# Side-chain substitutions in a minibinder against Bradyrhizobium RlpA

A site made mostly of loops poses a mixed chemical problem: exposed backbone, aromatic rings and charged side chains lie close together, and a binder must compensate for the water it displaces from them. The target here is a septal ring lytic transglycosylase RlpA family protein from Bradyrhizobium, and the binder has 82 residues. All structures and binding effects described are computed, and however plausible, none is measured.

Target sequence, possibly one domain of the protein: MAAVRQHTPATSRRDAGGIKTASHGVASFYTEGEKTASGEKFNTLEMTAAHPTLPFGTKLRVTNLASGRSVTVRVNDRGPYVQGRIVDVSYSAADALGMVGKGVAKVKLDVVQ

Starting binder: QKYKKIRMILRPDLNDPNKTITVEVVVDEDGRPVDVTVTPELEGYVVIIVVGPVDGEVVVAVEVTNPNGTVVNFRRKEPLLQ

This is the structural model for those sequences.
């Protein structure tokens, strides 16, 4: 039996006026997505990422904390939608990070120019 | 009153292309799920499905964990009923 998850927004919010440029969390990857939220055709062989709030076009350095590998991806999509994920990367990005075998990785995100 | 059916045929195991699942979601006019099915049920696989309206569309996000712990994601976006 598959579980359906519907989640109401959390009521607590951070009051900080600044945007963190580095964050830690769990990345996953996606292989299919048709049209990205920025309007591009999703191509999982490009170095791209889905992020819930960063502007499209943002260059984001993703570091796999277990492997030490890093890639730079361009944000062109929204999500992830599964709870507990901070970024979804393309297959090519996940492969370069060494995370495809498990499908998830603890990562650090740094916004780069 | 009115419902929209969204059907996804997915390959949840990158190492076994013959293994497929079909995810069917029924949503109401507001994009809220009223029914979700996954067939066939694959022993040892965990399927998480998130459905809801986002920015005027219905999003269906599927995350599958296979028995060895490998995770893969899929997504589909559809217009809301008009």
């Amino acid at each position: 039996m598959a579980a359906v998850r519907q989640h109401t927004p959390a009521t607590s919010r951070r009051d900080a006026g600044g945007i963190k440029t580095a964050s830690h969390g769990v990345a996953s990857f996606y292989t299919e997505g048709e049209k990205t939220a920025s309007g591009e055709k999703f191509n999982t062989l490009e170095m791209t990422a889905a992020h819930p709030t960063l502007p499209f076009g943002t260059k984001l350095r993703v570091t796999n904390l277990a492997s030490g590998r890093s890639v730079t991806v361009r944000v062109n999509d929204r999500g992830p939608y599964v709870q507990g994920r901070i970024v979804d990367v393309s297959y090519s990005a996940a492969d370069a990070l060494g995370m495809v075998g498990k499908g998830v990785a603890k990562v650090k995100l740094d916004v780069v120019q | 009153q009115k419902y929209k059916k969204i059907r996804m045929i997915l390959r949840p195991d990158l190492n076994d292309p013959n293994k497929t699942i079909t995810v069917e979601v029924v949503v109401d006019e507001d994009g809220r799920p009223v029914d979700v099915t996954v067939t066939p049920e694959l022993e040892g696989y965990v399927v998480i499905i998130v459905v809801g309206p986002v920015d005027g569309e219905v999003v269906v996000a599927v995350e599958v964990t296979n028995p060895n712990g490998t995770v893969v994601n899929f997504r589909r976006k559809e217009p809301l009923l008009q």

Each variant is compared with its parent, the best design up to that point. Target residues are labelled as such, and all others belong to the binder.

## 1. N73Y

N73Y is expected to hurt. In the parent, N73 on strand 6 pairs its backbone with target F29 and T31, makes a further hydrogen bond to the target F29 backbone and rests against target Y30. The variant cannot be placed reliably, suggesting that this closely paired position is sensitive to side-chain shape. The starting design remains the parent.

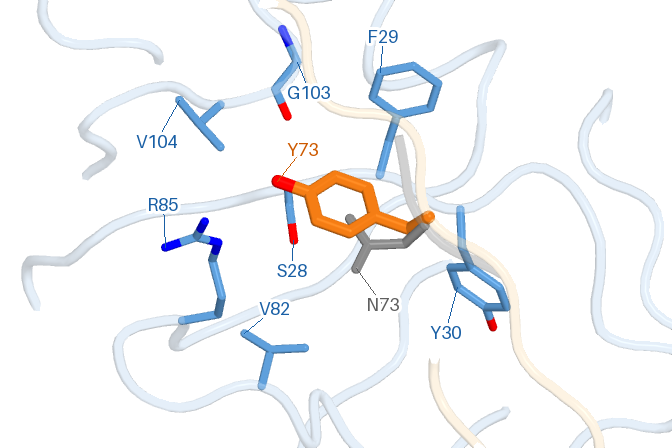
N73Y overlaid on the parent's pose near target F29, Y30 and V82, with the old side chain gray, the new one orange and target residues blue. Dashes in these pictures mark polar contacts in a single prediction; some don't hold up in repeat predictions, and the text doesn't count them.

## 2. E63V

The E63V variant scores below the parent. E63, on strand 5, forms a salt bridge with target R85 and touches target V82. Valine offers a nonpolar surface but no charge to pair with arginine, which may be why no dependable complex emerges.

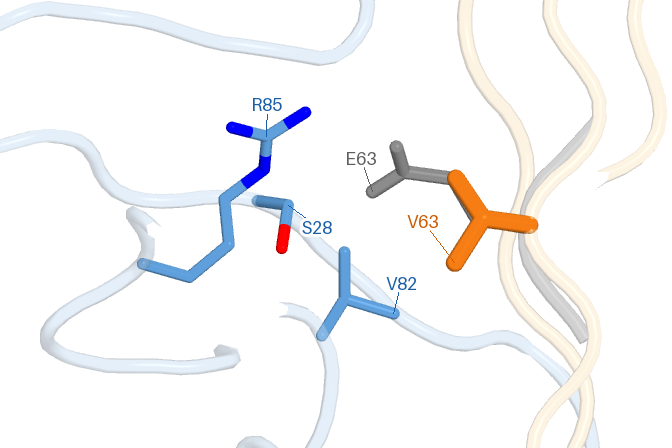
E63V overlaid on the parent's pose, beside target S28, V82 and R85.

## 3. E41M/T70E

With E41M/T70E, the design is less likely to bind, by the model. Loop residue E41 has no lasting target contact, whereas T70 on strand 6 lies against target G101 and hydrogen-bonds to its backbone. The variant's placement is uncertain. A carboxylate may sit poorly against that backbone, although the two substitutions are not separated.

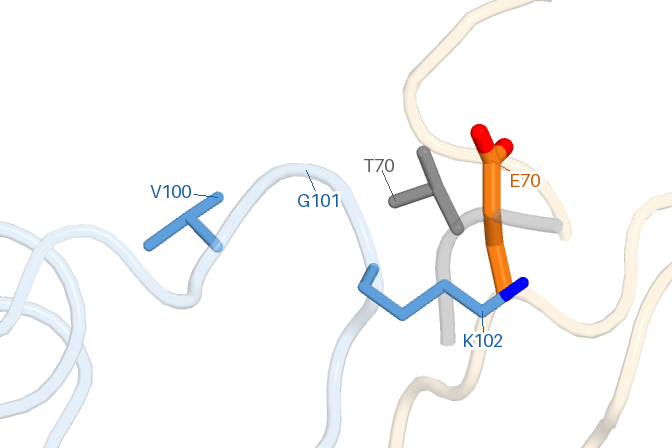
T70E beside target V100, G101 and K102.

## 4. E63R

E63R scores below the parent. The glutamate that pairs with target R85 gives way to a long, positive side chain, and the binding mode becomes unclear. Loss of the salt bridge is a likely cause, possibly joined by repulsion between the arginines.

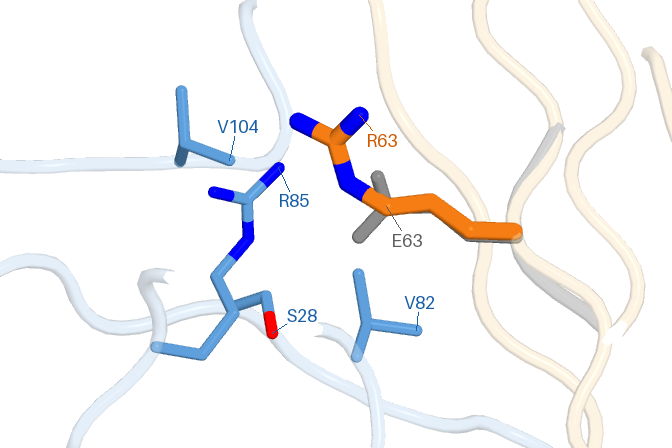
E63R overlaid on the parent's pose, among target S28, V82, R85 and V104.

## 5. E63K

E63K is expected to hurt. Lysine is slimmer than arginine but equally unable to pair with target R85, and it yields no reliable pose. Since neutral and positive replacements both fall short, position 63 appears to need its negative charge.

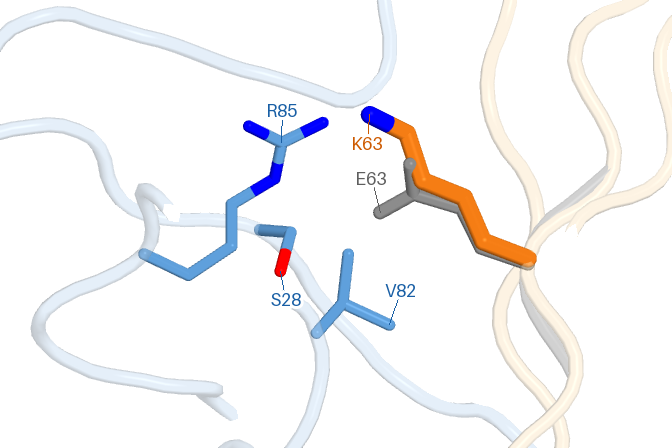
E63K overlaid on the parent's pose, near target S28, V82 and R85.

## 6. G52P

By the model, G52P makes the design more likely to bind. The loop glycine has no steady partner, whereas proline lies against target Y81. V50 also gains contact with that ring, and K77 gains a hydrogen bond to the backbone of target K35. Proline probably supplies nonpolar surface while restricting the loop's motion. This variant becomes the parent.

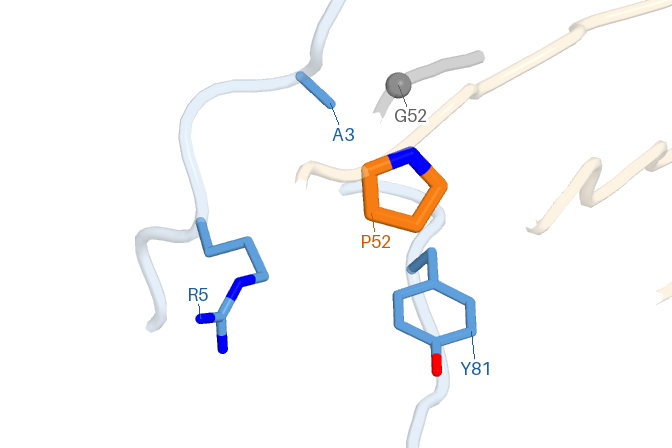
G52P with target A3, R5 and Y81.

## 7. A61I

The A61I variant scores far below the parent. A61, on strand 5, sets its methyl group against target Y81, and with isoleucine there the binder has no convincing placement. The space next to the ring seems too tight for a larger, branched side chain.

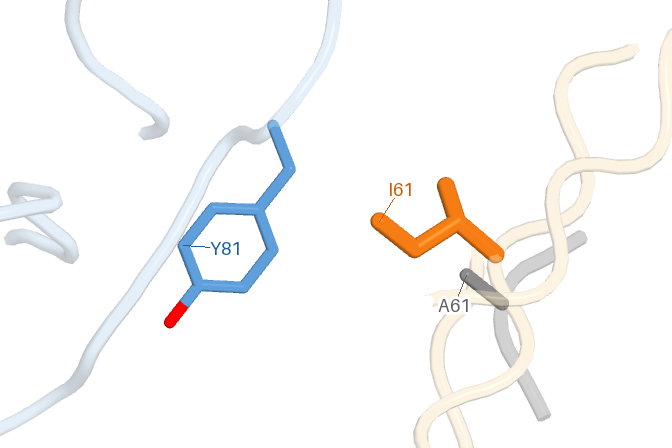
A61I next to target Y81.

## 8. L10V/E63M

Together, L10V/E63M are expected to hurt greatly. L10 on strand 1 only grazes target E32, while E63 contacts target V82 and R85. No trustworthy pose is found for the variant. Methionine has reach but no charge, so the result fits the other replacements of E63, though L10V may contribute.

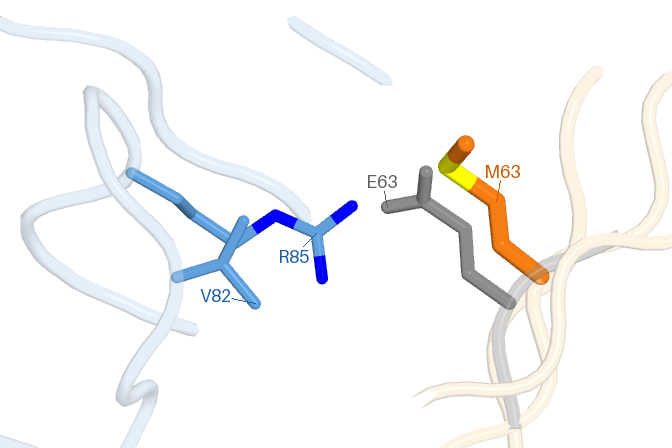
E63M beside target V82 and R85.

## 9. P33E/P53F

P33E/P53F scores about level with the parent. Neither loop position holds a steady target contact before or after substitution, which probably explains the tolerance. V50 loses its contact with target Y81 at no evident net cost. The pair is not carried forward.

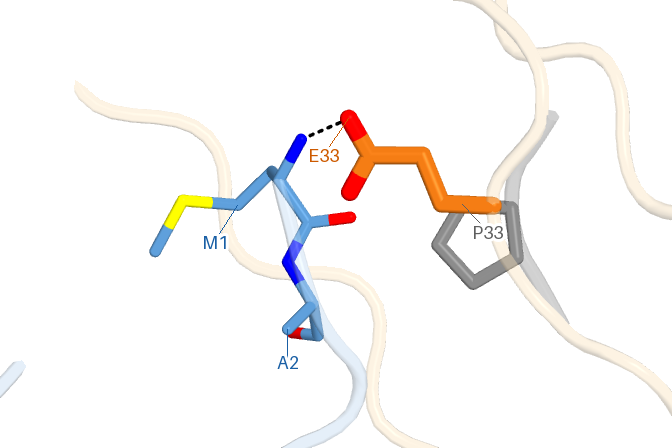
P33E with target M1 and A2.

## 10. V50L/K77R

The V50L/K77R variant is far more likely to bind, by the model. On strand 6, R77 keeps the lysine's salt bridge with target D77. It gives up the hydrogen bond to the target K35 backbone, but meets target A37 and hydrogen-bonds to target Y81 and the target R78 backbone. Nearby, R75 loses a salt bridge with target D77.

On strand 4, V50 lies against target Y81 and V82, whereas L50 pairs its backbone with target R5 and H7. Arginine's broad guanidinium group can reach several acceptors at once and plausibly suits this polar patch, but neither substitution is tested alone. Both are carried forward.

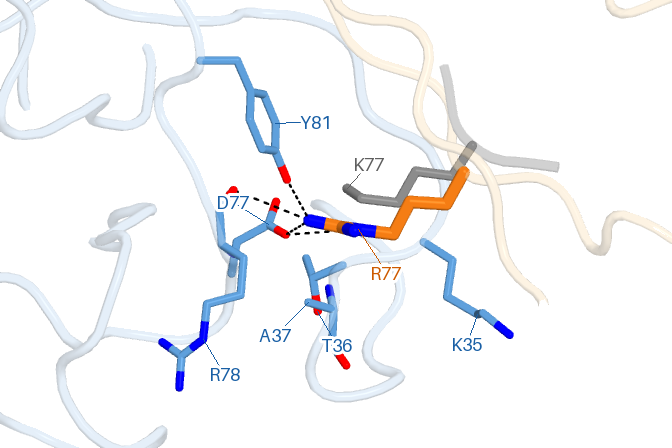
K77R among target K35, A37, D77, R78 and Y81.

## 11. F74A/R77I

F74A/R77I scores far below its parent. Both positions are on strand 6, where F74 leans on target E32 and R77 engages target A37, D77, R78 and Y81. Alanine removes the ring, and isoleucine removes the charge and side-chain hydrogen-bond donors. Either loss could account for the poorly defined complex.

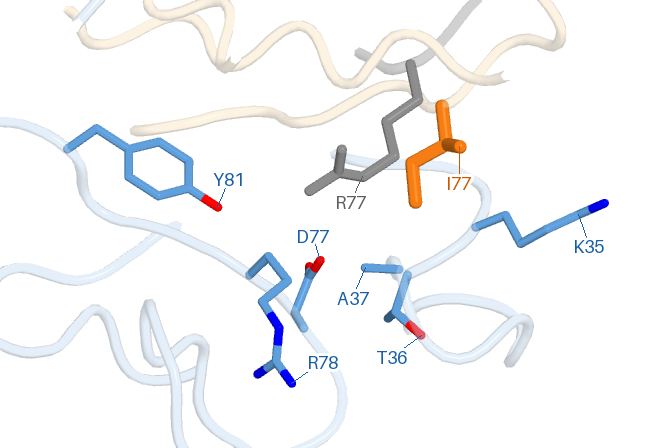
R77I among target A37, D77, R78 and Y81.

## 12. L42F/R75D

L42F/R75D is expected to hurt severely. Loop residue L42 pairs its backbone with target M1. R75, on strand 6, lies against target Y30, hydrogen-bonds to the backbone of target E32 and R78, and forms a salt bridge with target D88. The variant has no settled pose. Placing a short acid opposite target D88 is the likelier cause, but L42F cannot be excluded.

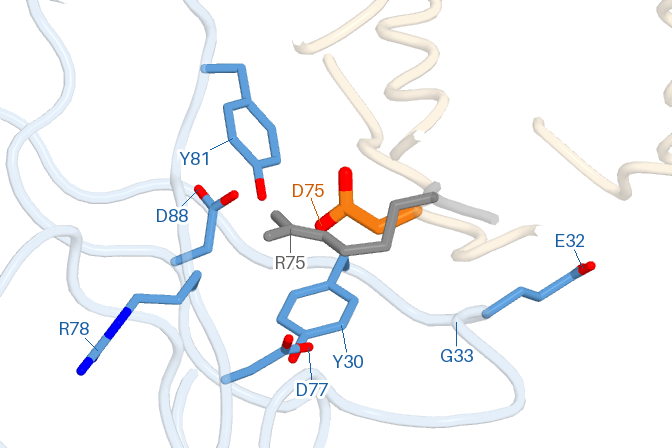
R75D overlaid on the parent's pose, near target Y30, E32, R78 and D88.

## 13. L14W/P52E

The model makes L14W/P52E far less likely to bind. Both are loop positions: L14 rests on target F29, and in this parent P52 only brushes target H7 and P9. The new contacts cannot be assigned with confidence. Tryptophan may crowd target F29, glutamate may loosen a loop that proline restrains, or both may apply.

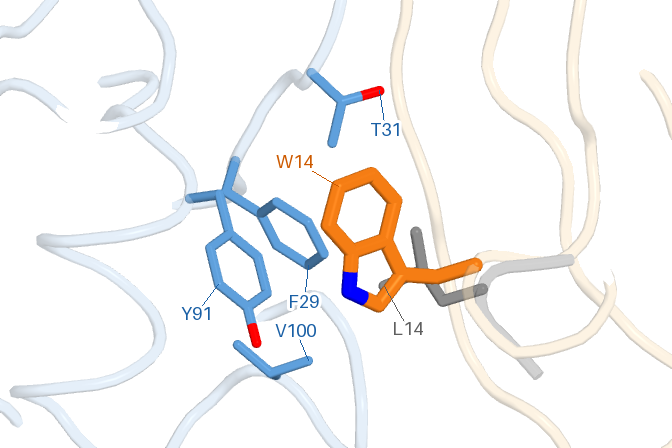
L14W near target F29, T31, Y91 and V100.

## 14. Y45I/R75F

With Y45I/R75F, the design scores far below the parent. Loop residue Y45 touches target M1, and R75 reaches past target Y30 to target D88. Phenylalanine could in principle stack on a tyrosine, yet no credible pose results. Arginine's charge and hydrogen bonds probably matter beyond its bulk, although Y45I may share the blame.

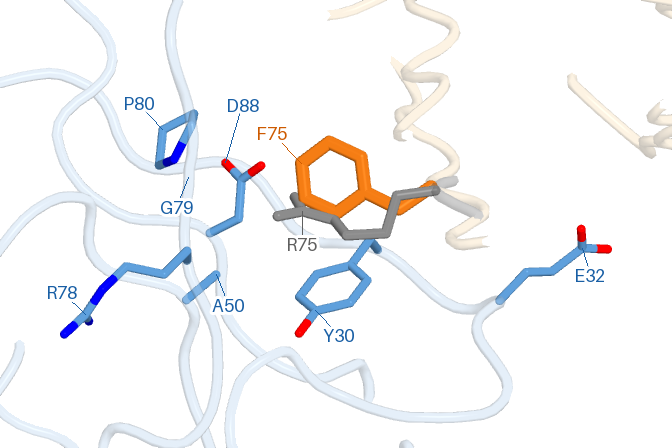
R75F among target Y30, E32, R78 and D88.

## 15. N73S

N73S is expected to hurt a great deal. Like asparagine in the parent, serine pairs its backbone with target F29 and T31 and touches target Y30. The contacts therefore do not explain the loss, but both a smaller and a larger residue now fare worse than asparagine.

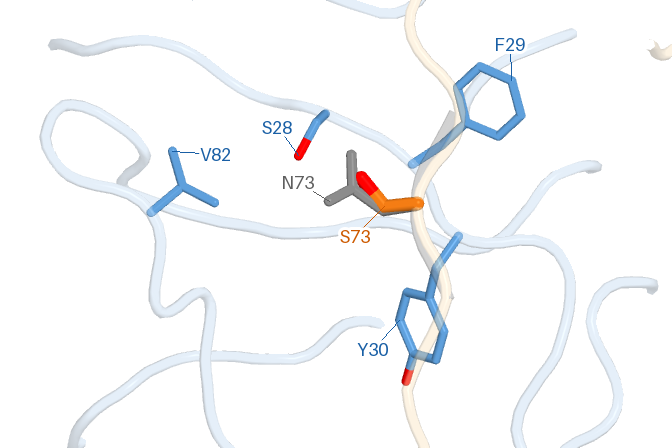
N73S beside target S28, F29, Y30 and V82.

## 16. P33H

P33H leaves the design about as likely to bind, by the model. In this parent the loop proline touches target Q6, and histidine touches target V4 instead. These contacts near the target's N-terminus seem to matter little, and P33 is retained.

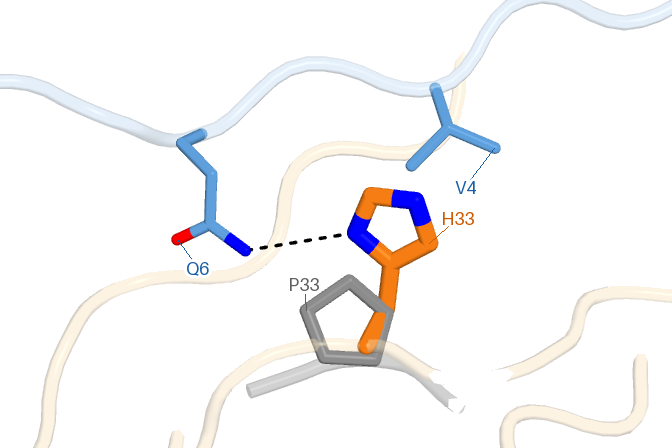
P33H with target V4 and Q6.

## 17. T70V/V72I

T70V/V72I scores above the parent. On strand 6, V70 trades threonine's hydrogen bond to the target G101 backbone for packing against target G101 and K102. I72 keeps valine's contact with target F29 and extends to target T31. A closer nonpolar fit may explain the gain, although the share of each substitution is unknown. The variant becomes the parent.

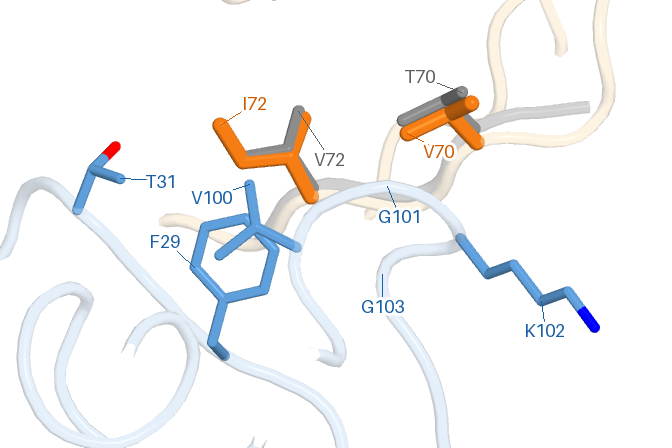
T70V/V72I near target F29, T31, G101 and K102.

## 18. I72V/R76V

By the model, I72V/R76V is far less likely to bind. V72 still touches target F29 but no longer reaches target T31. Further along strand 6, R76 lies against target E34 and forms a salt bridge with it, while V76 finds no steady partner. A new hydrogen bond from N73 to target S28 does not compensate. Because earlier parents tolerate V72, the lost salt bridge is the stronger suspect, though it is not isolated.

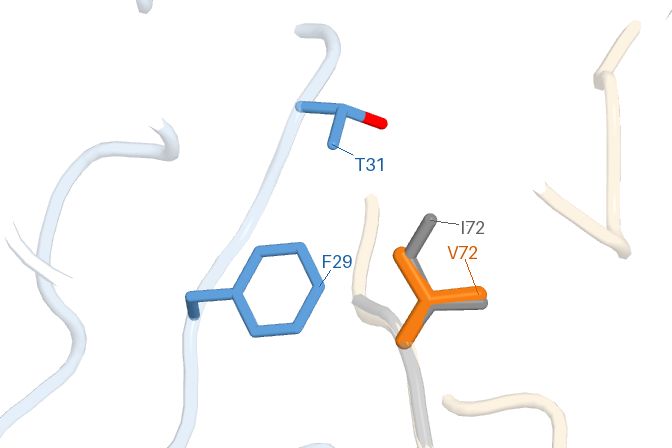
I72V beside target F29 and T31.

## 19. R75E/R76E

R75E/R76E is expected to hurt greatly. The parent's arginines pair with target D88 and E34, respectively, and the variant cannot be positioned with any certainty. Reversing both charges probably turns attraction to this acidic surface into repulsion. The parent is kept.

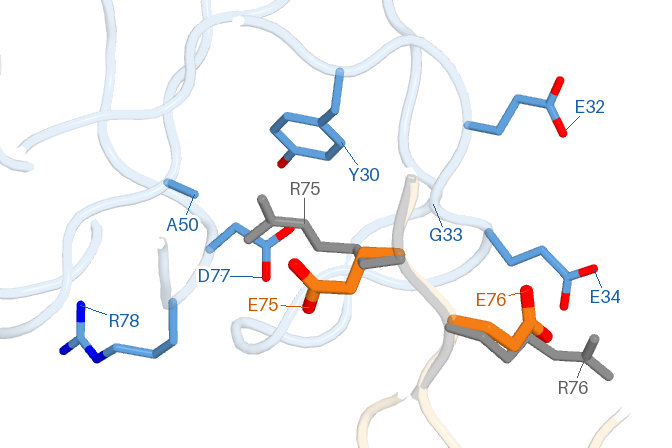
R75E/R76E overlaid on the parent's pose, near target Y30, E32, E34 and D77.

## The final design and its interface

The best design overall is variant 17, which carries V50L/G52P/T70V/V72I/K77R. It scores far above the starting binder, and its interface is predicted with confidence.

Final binder: QKYKKIRMILRPDLNDPNKTITVEVVVDEDGRPVDVTVTPELEGYVVIILVPPVDGEVVVAVEVTNPNGVVINFRRREPLLQ

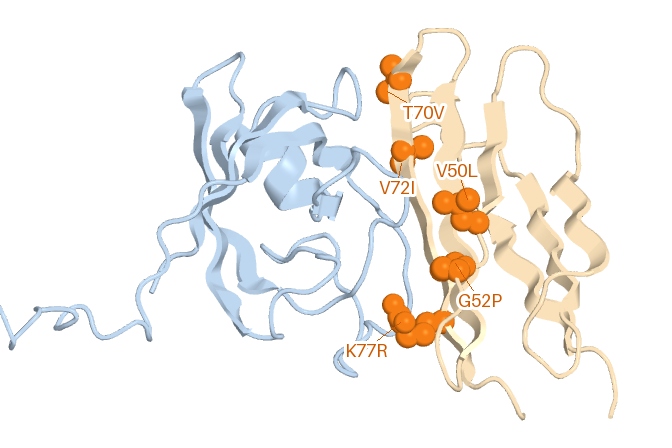
The final complex, with the target pale blue, the binder pale orange and side chains that differ from the start as orange spheres.

The predictions favor a binder built around strand 6, whose V71, N73 and R75 pair with the backbone of target K102, F29, T31 and E32. Asparagine is preferred at 73 over tyrosine or serine. Branched nonpolar residues at 70 and 72 are favored as a pair, covering target G101, K102, F29 and T31. L14 adds contact with target F29 and Y91, and F74 with target E32.

They also favor matched charges: arginines at 75, 76 and 77 opposite target D88, E34 and D77, and glutamate at 63 opposite target R85. Around target Y81, the preferred surface is nonpolar and close-fitting, formed by L50, P52, V59 and a small alanine at 61.

Loop positions 33 and 53 appear tolerant. The changes to avoid, by the model, are removing or reversing the paired charges, enlarging A61 and replacing N73.